User: The target here is nuclear receptor 2C2-associated protein, from a fungus, and the binder is a nanobody. The site poses a mixed chemical problem. Greasy and aromatic side chains (L17, Y24, F69, F123, F124, Y130) lie among acids (E34, E35, D95, D122) and one notable base, R126. A binder has to cover the first group without stranding the charges of the second.

Target sequence: MTSLLNKDCRIKVSSVLNRETTLYGKQFLTDDNEETCWNSESGTPQFIMVDFGRKVLVETIQLMFQGGFVGKTCQLLAWTDDNEFVEMMRFYPEDINPMQIFAENQRQETSRVKIIFESSTDFFGRITVYKLDILGRDV

Starting nanobody: EVKLVESGGGLVQPGGSLRLSCAASGSIRNLHAIGWYRQTPGKQRDLVADILNGVVKNYGDSVKGRFTISRDNTKNTVYLQMNSLKPEDTAVYYCYGIRPRGGRYWGQGTQVTVSS

Computed backbone of the complex, before any changes:
């Protein structure tokens, strides 16, 4: 089980605070710098989408949030050959700062996942993530 | 550790104004969030207003247009200017702050009473 994130992956986020991508953008999800983070706008839902550029089997999702701005009810979706997203799991992060790990048991081959933050521990629905990792195997 | 002390609460007539202050024991320049909650007896705390990443201001719907949050980084102080006060604004107002990668900190609260 290794990280599925590499230079060929493409990441999209639902929103960036004040559209200040140089300060709060998606690149800070994978830069291995715990001093930098993605900050969403207000409102729900928020999401992260990852296109791996290849077929993979996802085994775990790892997320490091800012306490107070944590995805309270979350969903992992996988893109299928039928050109639709299907639900892989729902998960419920704790409102804490340390890295949290969520194991996925479905053996769905996919090239693309979407992590949906349906709600936030923040009153205005804001999400802050310092680090994302996705572990699994190439197919 | 940041300690927060509120002041400026009191009794005011409907339509009046108050300015709350929240003095921090350390720098507020790099806080992820700083702002104000309020709590009426028997209810949960409601977010009144905050400043995210030092620049982005957010207001609860019931106070938009009447309340203004601001900060003075040199005095490590956050202010809540409350205008056009109504009886439903009566509450204990709490300052709060969040450090990057840290928890939420609360002040002890200051009472605001809006009554004839």
């Amino acid at each position: 089980m290794t990280s599925l994130l590499n230079k060929d992956c493409r990441i999209k986020v639902s929103s960036v605070l004040n559209r200040e991508t140089t300060l709060y953008g998606k690149q800070f999800l994978t830069d291995d710098n715990e001093e930098t983070c993605w900050n969403s706008e207000s409102g729900t839902p928020q999401f992260i989408m990852v296109d791996f550029g290849r077929k993979v089997l996802v085994e775990t999702i790892q997320l490091m949030f800012q306490g107070g701005f944590v995805g309270k009810t979350c969903q992992l979706l996988a893109w299928t050959d039928d050109n639709e997203f299907v639900e892989m799991m729902r998960f419920y992060p704790e409102d804490i700062n340390p890295m949290q790990i969520f194991a996925e048991n479905q053996r769905q081959e996919t090239s693309r996942v979407k992590i949906i933050f349906e709600s936030s521990t923040d009153f205005f629905g804001r999400i802050t993530v310092y680090k994302l990792d996705i572990l699994g195997r190439d197919v | 550790e940041v300690k927060l002390v509120e002041s400026g609460g009191g009794l005011v007539q409907p339509g009046g104004s108050l300015r709350l202050s929240c003095a921090a024991s350390g720098s507020i320049r790099n806080l992820h969030a700083i702002g104000w909650y309020r709590q009426t007896p028997g209810k949960q705390r409601d977010l009144v207003a905050d400043i995210l990443n030092g620049v982005v201001k957010n207001y609860g719907d019931s106070v938009k247009g009447r309340f203004t949050i601001s900060r003075d980084n040199t005095k490590n102080t956050v202010y809540l200017q409350m205008n056009s006060l109504k009886p439903e604004d009566t509450a204990v107002y709490y300052c709060y702050g969040i450090r990057p990668r840290g928890g939420r900190y609360w002040g002890q609260g200051t009472q605001v009473t809006v009554s004839s």

Numbering runs straight along each chain, not by an antibody scheme. What do the outcomes rest on?

Expert: On a structure prediction model's own rating of each modelled interface; poses and outcomes alike are computed, and nothing has been measured.

User: Trial 1 makes one swap in CDR2, N53A. What does trimming that polar side chain do?

Expert: It is predicted to be neutral, so N53 stays. In the starting design, N53 packs against the target's Y24 and hydrogen-bonds to its N39. A53 keeps the Y24 contact and loses the hydrogen bond. That bond probably contributes little here, since losing it costs nothing visible.

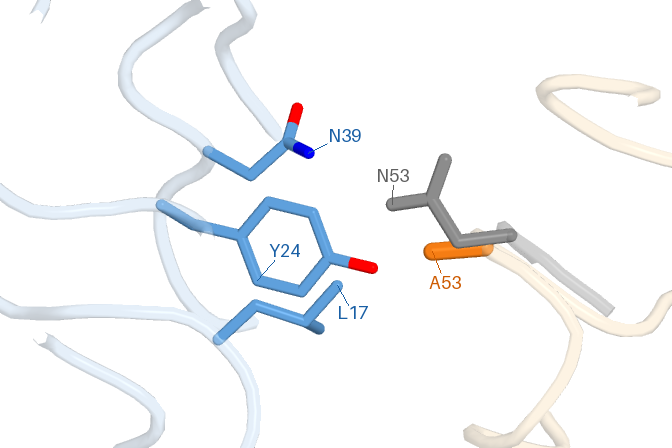
N53A beside target residues L17, Y24 and N39, with the old side chain in gray, the new one in orange and the target in blue. Each close-up shows one of several predicted models, with close polar atoms joined by dashes; the text goes by what most predictions agree on, which may be fewer bonds.

User: Trial 2 combines D50T/G102P/G103T, one swap in CDR2 and two in CDR3. How does it fare?

Expert: The modelled interface deteriorates badly, and the starting design remains the best design so far. There, D50 forms a salt bridge with the target's R126, though it also sits near the like-charged D122. G102 makes backbone hydrogen bonds to the target's Q66 and N97, and G103 only grazes N97. The variant has no reliable pose, so its new contacts can't be read. Threonine has no charge to pair with R126, which may be part of the loss, but the three swaps can't be separated.

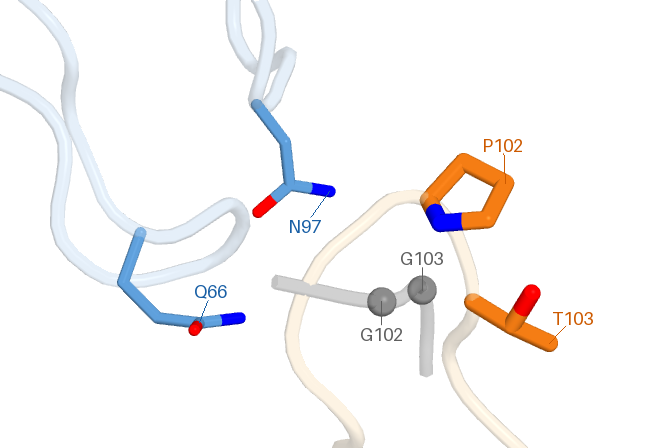
G102P and G103T near target residues Q66 and N97, with the variant laid onto the earlier design's pose.

User: Trial 3 is H32N/N53R/V56L, touching CDR1 once and CDR2 twice. Ahead or behind?

Expert: Behind in the prediction, plainly, so none of the three is kept. H32 packs on the target's Q66, F69 and T128 and hydrogen-bonds to T128. N53 has its Y24 and N39 contacts, and V56 packs on L17 and N18. The model can't place the replacements with confidence. One plausible factor is that asparagine lacks the aromatic ring that histidine lays against F69, but the trial doesn't isolate it.

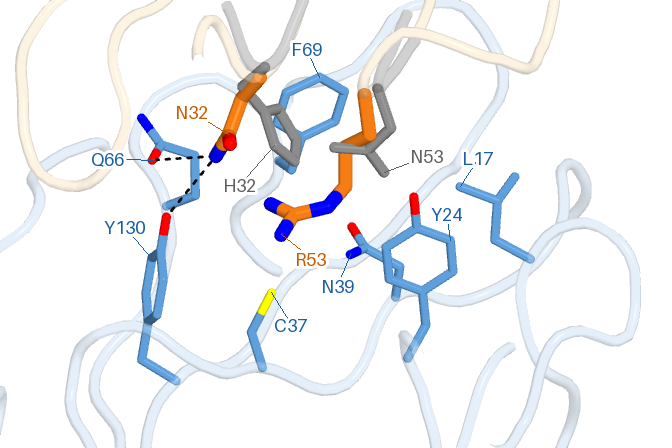
H32N and N53R near target residues L17, Y24, C37, N39, Q66, F69 and Y130.

User: Trial 4 goes larger at two positions and smaller at a third: H32W/L52R/P100A.

Expert: It is predicted to be strongly deleterious, and the best design so far is unchanged. H32 has the contacts just described. L52, in CDR2, packs on the target's L17, F69 and R126, while P100 in CDR3 only brushes Q66 and Y130. No dependable pose emerges for the variant. L52R would put a positive charge near the target's own R126, a likely source of repulsion, though the blame can't be assigned from this trial alone.

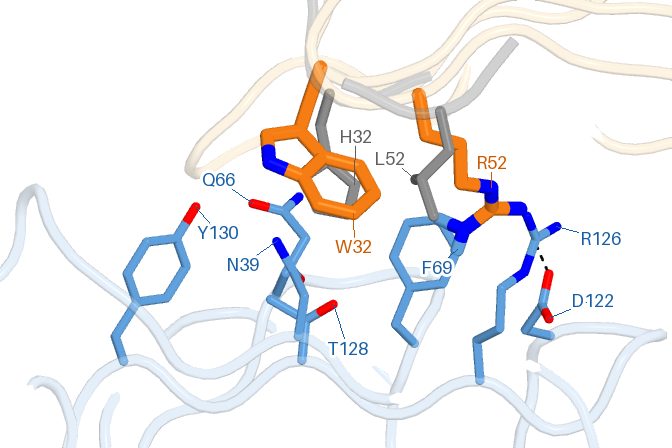
H32W and L52R near target residues N39, Q66, F69, D122, R126, T128 and Y130.

User: Trial 5 stays among greasy side chains: L52I/Y59L/I98V. What happens?

Expert: Taken together, the swaps are predicted to be harmless but no improvement, so they aren't carried forward. I52 still packs on the target's L17, F69 and R126, just as L52 does. L59 touches F124 as lightly as Y59 did. In CDR3, I98 packs on F69, whereas V98 packs on Q66 instead. The likely reason for the even result is that position 52 keeps a greasy side chain of the same size.

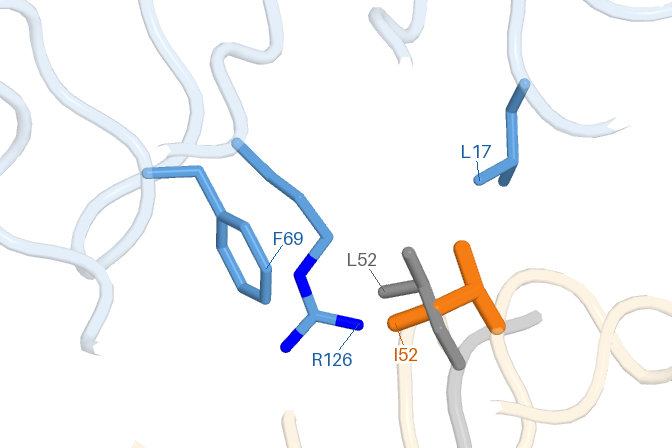
L52I near target residues L17, F69 and R126.

User: Trial 6 returns to position 52 with a polar residue: L52T/V56L/N58D, all in CDR2.

Expert: The trio underperforms in silico, and the best design so far keeps L52, V56 and N58. Those residues pack on the target's L17, F69 and R126 (L52), L17 and N18 (V56), and F124 (N58). The variant's pose is too uncertain to show what replaces them. Threonine is smaller and more polar than leucine, so it probably covers L17 and F69 less well; how much the other two swaps matter is unknown.

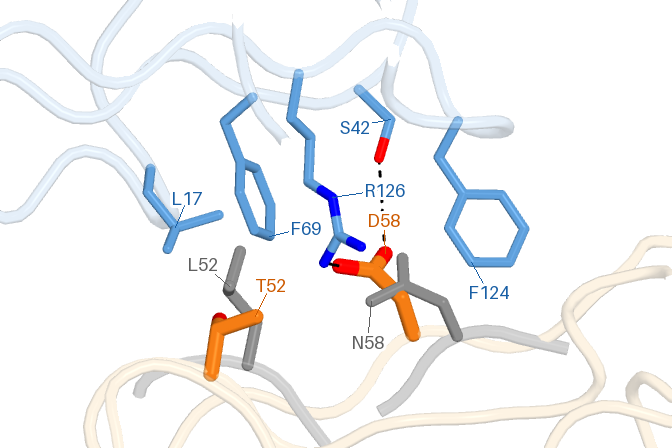
L52T and N58D near target residues L17, S42, F69, F124 and R126.

User: Trial 7 tests one position alone, D50G. Removing the acid ends its closeness to D122 but also its pairing with R126. Which counts for more?

Expert: The pairing, it seems: D50G is predicted to be harmful, and D50 stays. The salt bridge between D50 and the target's R126 can't form with glycine, which has no side chain. Relief from the like charge of D122 evidently doesn't make up for that, although the variant's own pose is unclear.

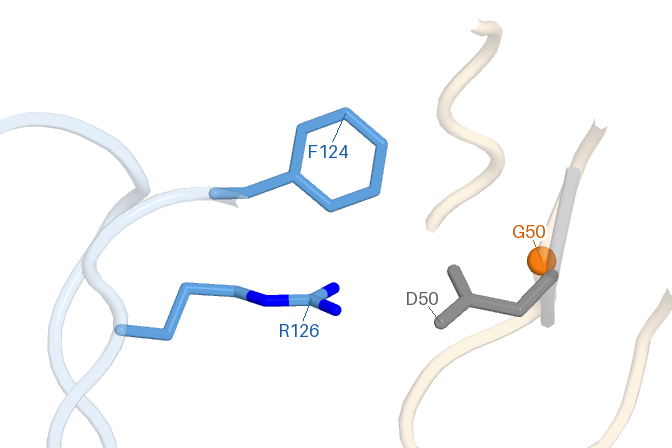
D50G near target residues F124 and R126.

User: Trial 8 goes back to position 53 with a greasy, branched side chain, N53V.

Expert: This swap comes out ahead in the prediction, and V53 becomes part of the best design so far. The hydrogen bond from N53 to the target's N39 is gone, while packing on Y24 remains. Elsewhere, R101 now packs on the target's E34. Since N53A also shows that R101 contact without any gain, the likelier benefit is valine's larger greasy surface against Y24.

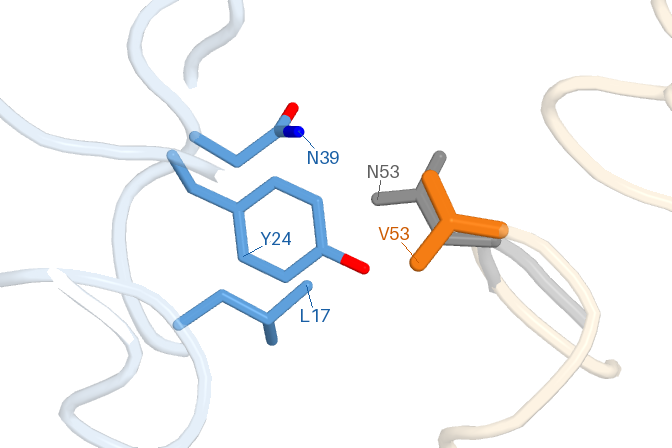
N53V near target residues L17, Y24 and N39.

User: Trial 9 builds on V53 with R29L/R99L/R104K, removing two positive charges and exchanging one base for another.

Expert: It is predicted to be neutral overall, and all three arginines remain. R29, in CDR1, has no lasting contact with the target before or after. R99 hydrogen-bonds to the target's Q66 through its backbone, and L99 does the same, which may be why losing the side chain's charge is tolerated. R104 hydrogen-bonds to the backbone of G68, and K104 loses that contact with no visible penalty.

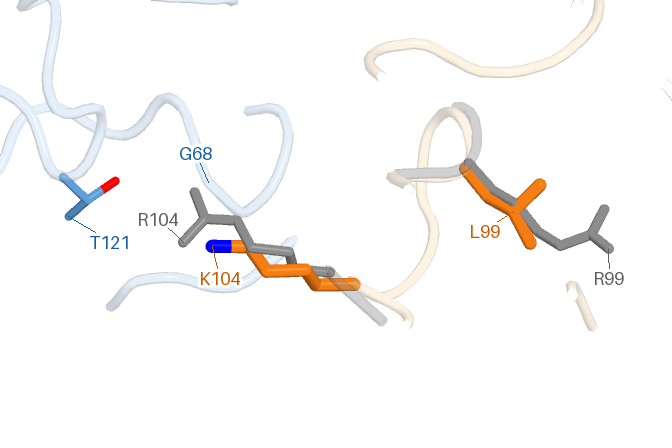
R99L and R104K near target residues G68 and T121.

User: Trial 10 is a single CDR3 swap, R101N, shortening a charged side chain to a neutral one.

Expert: The modelled interface deteriorates severely, so R101 stays. R101 is the busiest residue in the binder. Its side chain hydrogen-bonds to the backbone of the target's E34, forms a salt bridge with E35, and packs on E34, M64 and Y130; its backbone hydrogen-bonds to Q66, N97 and Y130. N101 keeps the E34 and Q66 hydrogen bonds and some packing on Y130, but loses the rest. Asparagine is probably too short, and without charge, to do arginine's job among these acids.

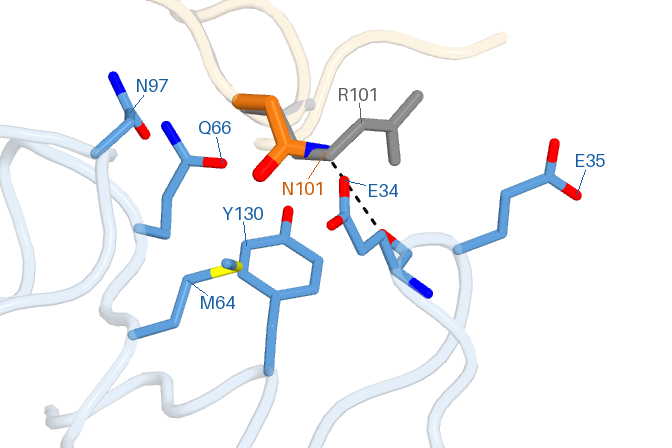
R101N near target residues E34, E35, M64, Q66, N97 and Y130.

User: Trial 11 combines V56A/N58T/R99L, so R99L appears again in new company.

Expert: The trio outperforms the best design so far in silico, and A56, T58 and L99 are all carried forward alongside V53. A56 still packs on the target's L17 but gives up N18. T58 keeps its packing on F124 and adds a hydrogen bond to R126. L99 preserves the backbone hydrogen bond to Q66. The new bond to R126 is a reasonable candidate for the gain, but no variant tests it alone.

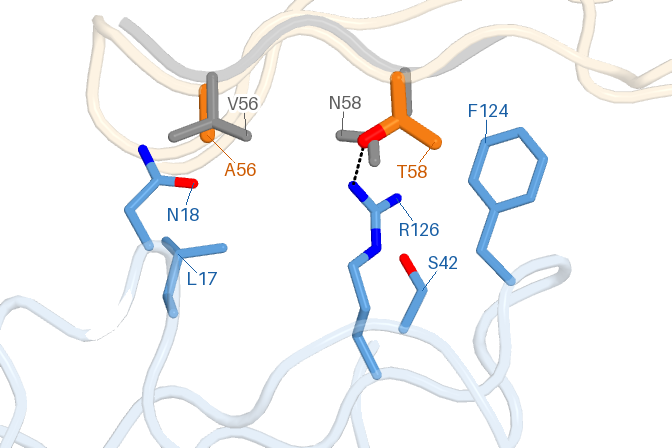
V56A and N58T near target residues L17, N18, S42, F124 and R126.

User: Trial 12 puts a long, charged side chain in CDR1, A33R.

Expert: A33R is predicted to be very harmful, and A33 stays. The small alanine packs directly on the target's F69. With arginine there, the model finds no pose it can trust. The likely problem is size: a bulky side chain has to fit where a methyl group sat.

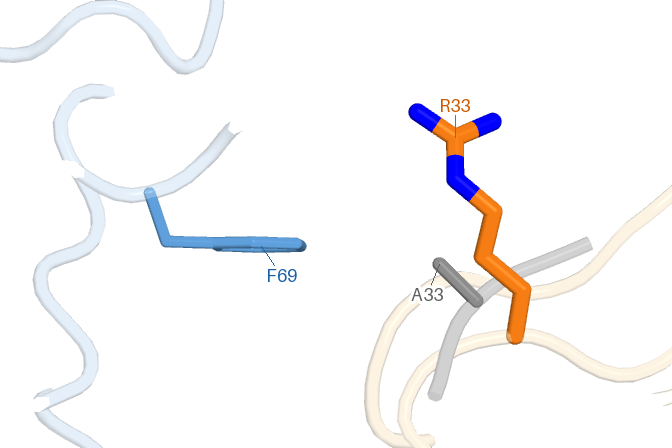
A33R near target residue F69.

User: Trial 13 makes CDR2 more polar with V53N/G54D/A56S. That reverses the earlier change at position 53.

Expert: It comes out behind in the prediction, so V53, G54 and A56 are retained. On paper the contacts look richer. N53 packs on the target's Y24 and regains its hydrogen bond to N39, S56 packs on L17 and adds a bond to N18, and R101 gains a salt bridge with E35. D54, like G54, has no lasting contact. The contact list therefore doesn't explain the loss; giving up valine's greasy surface at position 53 may contribute.

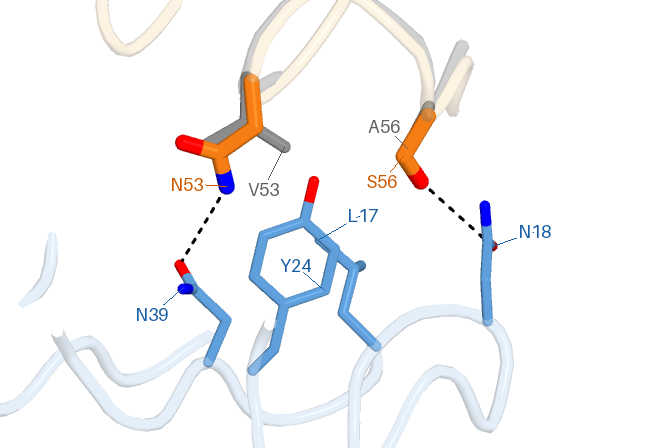
V53N and A56S near target residues L17, N18, Y24 and N39.

User: Trial 14 tests position 52 on its own, with L52N.

Expert: The swap is predicted to be deleterious, and L52 holds its place. In the best design so far, L52 packs on the target's L17 and F69. N52 merely grazes those two, along with N39 and R126. A polar side chain is probably a poor cover for a greasy leucine and an aromatic ring.

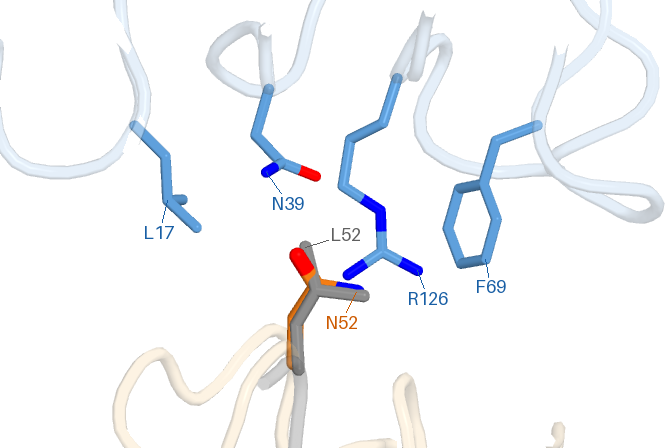
L52N near target residues L17, N39, F69 and R126.

User: Trial 15 changes three contact residues at once: D50N/V53T/R101Y.

Expert: The result is a drastic deterioration of the modelled interface, and none of the swaps is adopted. They replace D50, with its salt bridge to the target's R126; V53, packed on Y24; and R101, which holds E34, M64, Q66 and Y130. The variant can't be placed reliably. Two charged residues become neutral, which probably hurts, but the shares can't be divided.

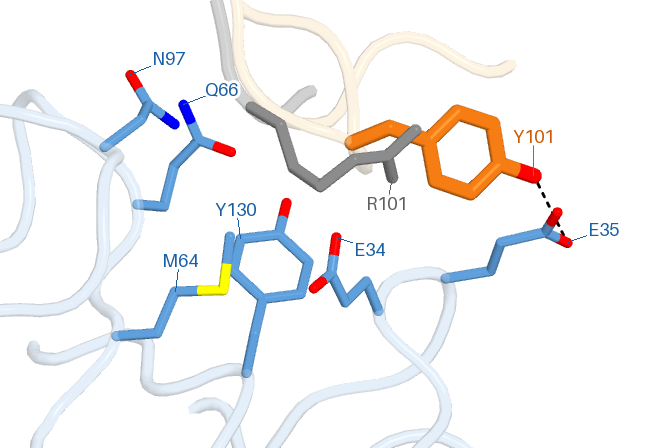
R101Y near target residues E34, E35, M64, Q66, N97 and Y130.

User: Trial 16 reverses the charge at position 50 and adds two milder changes: D50K/Y59H/P100S.

Expert: It falls far behind in the prediction, leaving the best design so far as it was. D50 pairs with the target's R126, whereas Y59 and P100 make only light contact, with F124 and with Q66 and Y130 respectively. The new pose is not dependable. Lysine would probably repel R126 instead of pairing with it, though the other swaps may add to the loss.

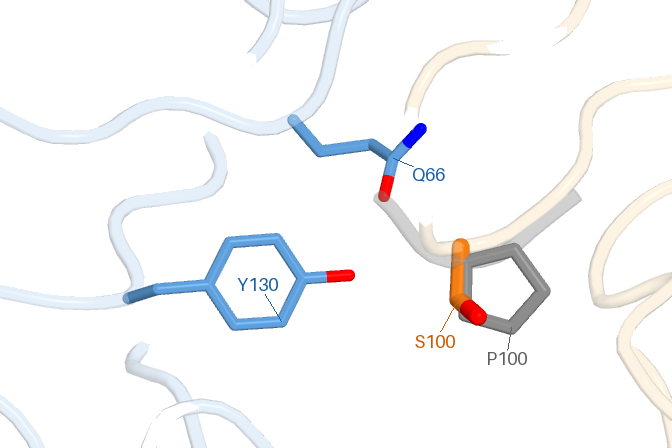
P100S near target residues Q66 and Y130, with the variant laid onto the earlier design's pose.

User: Trial 17 is N30R/V55I/Y96I, at positions with little or no contact with the target.

Expert: Together they are predicted to be beneficial, so R30, I55 and I96 join the best design so far. Positions 30 and 96 have no steady contact with the target before or after. V55 lightly touches Y24, while the slightly larger I55 also reaches N18, E20 and L23. Elsewhere, R104 gains a salt bridge with the target's D95. Either change could help, but the trio doesn't reveal which swap matters.

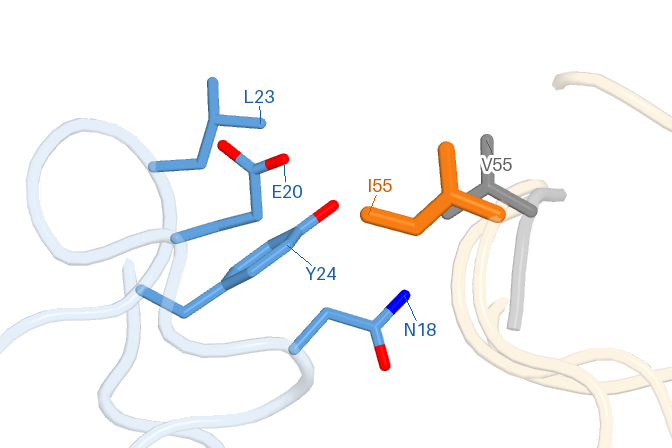
V55I near target residues N18, E20, L23 and Y24.

User: Trial 18 trims side chains at three positions, R29L/K57T/P100A.

Expert: There is no meaningful change in the prediction, and R29, K57 and P100 stay. Positions 29 and 57 have no steady contact with the target in either version, and A100 brushes Q66 and Y130 just as P100 does. I55 now packs on Y24, but R101 loses its backbone hydrogen bond to Y130. These small shifts may simply offset each other.

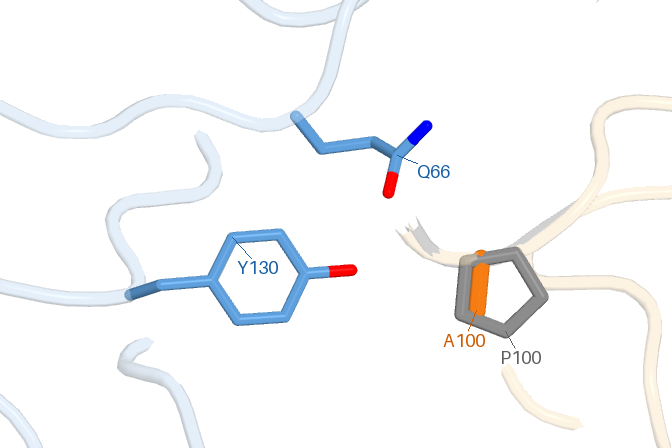
P100A near target residues Q66 and Y130.

User: Which design stands at the end, and how does it compare with the start?

Expert: The design from trial 17 is the overall best, carrying N30R/N53V/V55I/V56A/N58T/Y96I/R99L. Its modelled interface is far better than the starting one, and its pose is predicted with confidence. Whether it binds in reality is unknown.

Final nanobody: EVKLVESGGGLVQPGGSLRLSCAASGSIRRLHAIGWYRQTPGKQRDLVADILVGIAKTYGDSVKGRFTISRDNTKNTVYLQMNSLKPEDTAVYYCIGILPRGGRYWGQGTQVTVSS

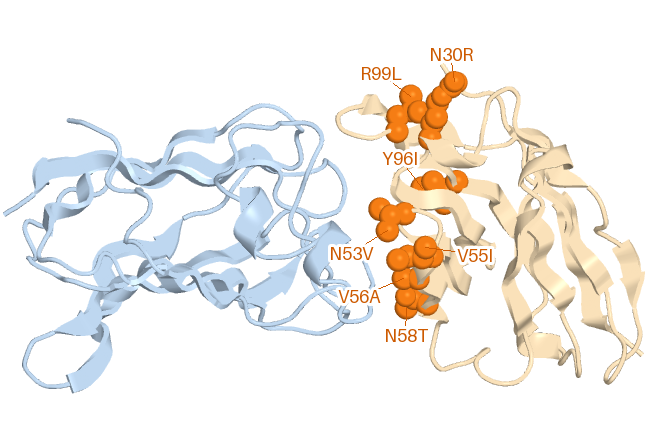
The whole final complex, with the target in pale blue, the binder in pale orange and the side chains that differ from the start as orange spheres.

User: So what does this target want from a binder?

Expert: The predictions favor charge at two positions above all. Position 101 wants arginine, set among the target's E34, E35, M64 and Y130: asparagine alone is far worse, and tyrosine fails in company. Position 50 wants aspartate to pair with R126. Glycine alone is worse, and threonine, asparagine and lysine all appear in losing combinations.

Between them lies a greasy surface. Position 52 needs a leucine-like side chain over L17 and F69; isoleucine is tolerated in a neutral trio, asparagine alone is harmful, and threonine and arginine sit in losing sets. Position 53 favors valine against Y24, with alanine no better than the original asparagine. Position 33 should stay small against F69, as arginine there is very harmful.

Other lessons are softer. Histidine at 32 is worth keeping, since both trials that replace it lose, though never alone. Alanine at 56, threonine at 58 and leucine at 99 arrive in one winning trio, and arginine at 30 with isoleucine at 55 and 96 in another, so individual credit stays open. At 99 the backbone makes the contact, which leaves the side chain some freedom.

What to avoid, then, is losing the charges at 50 and 101, putting polar groups over L17 and F69, or crowding F69 at position 33. Nor should hydrogen bonds be counted as gains in themselves: trial 13 adds several polar contacts and still comes out behind.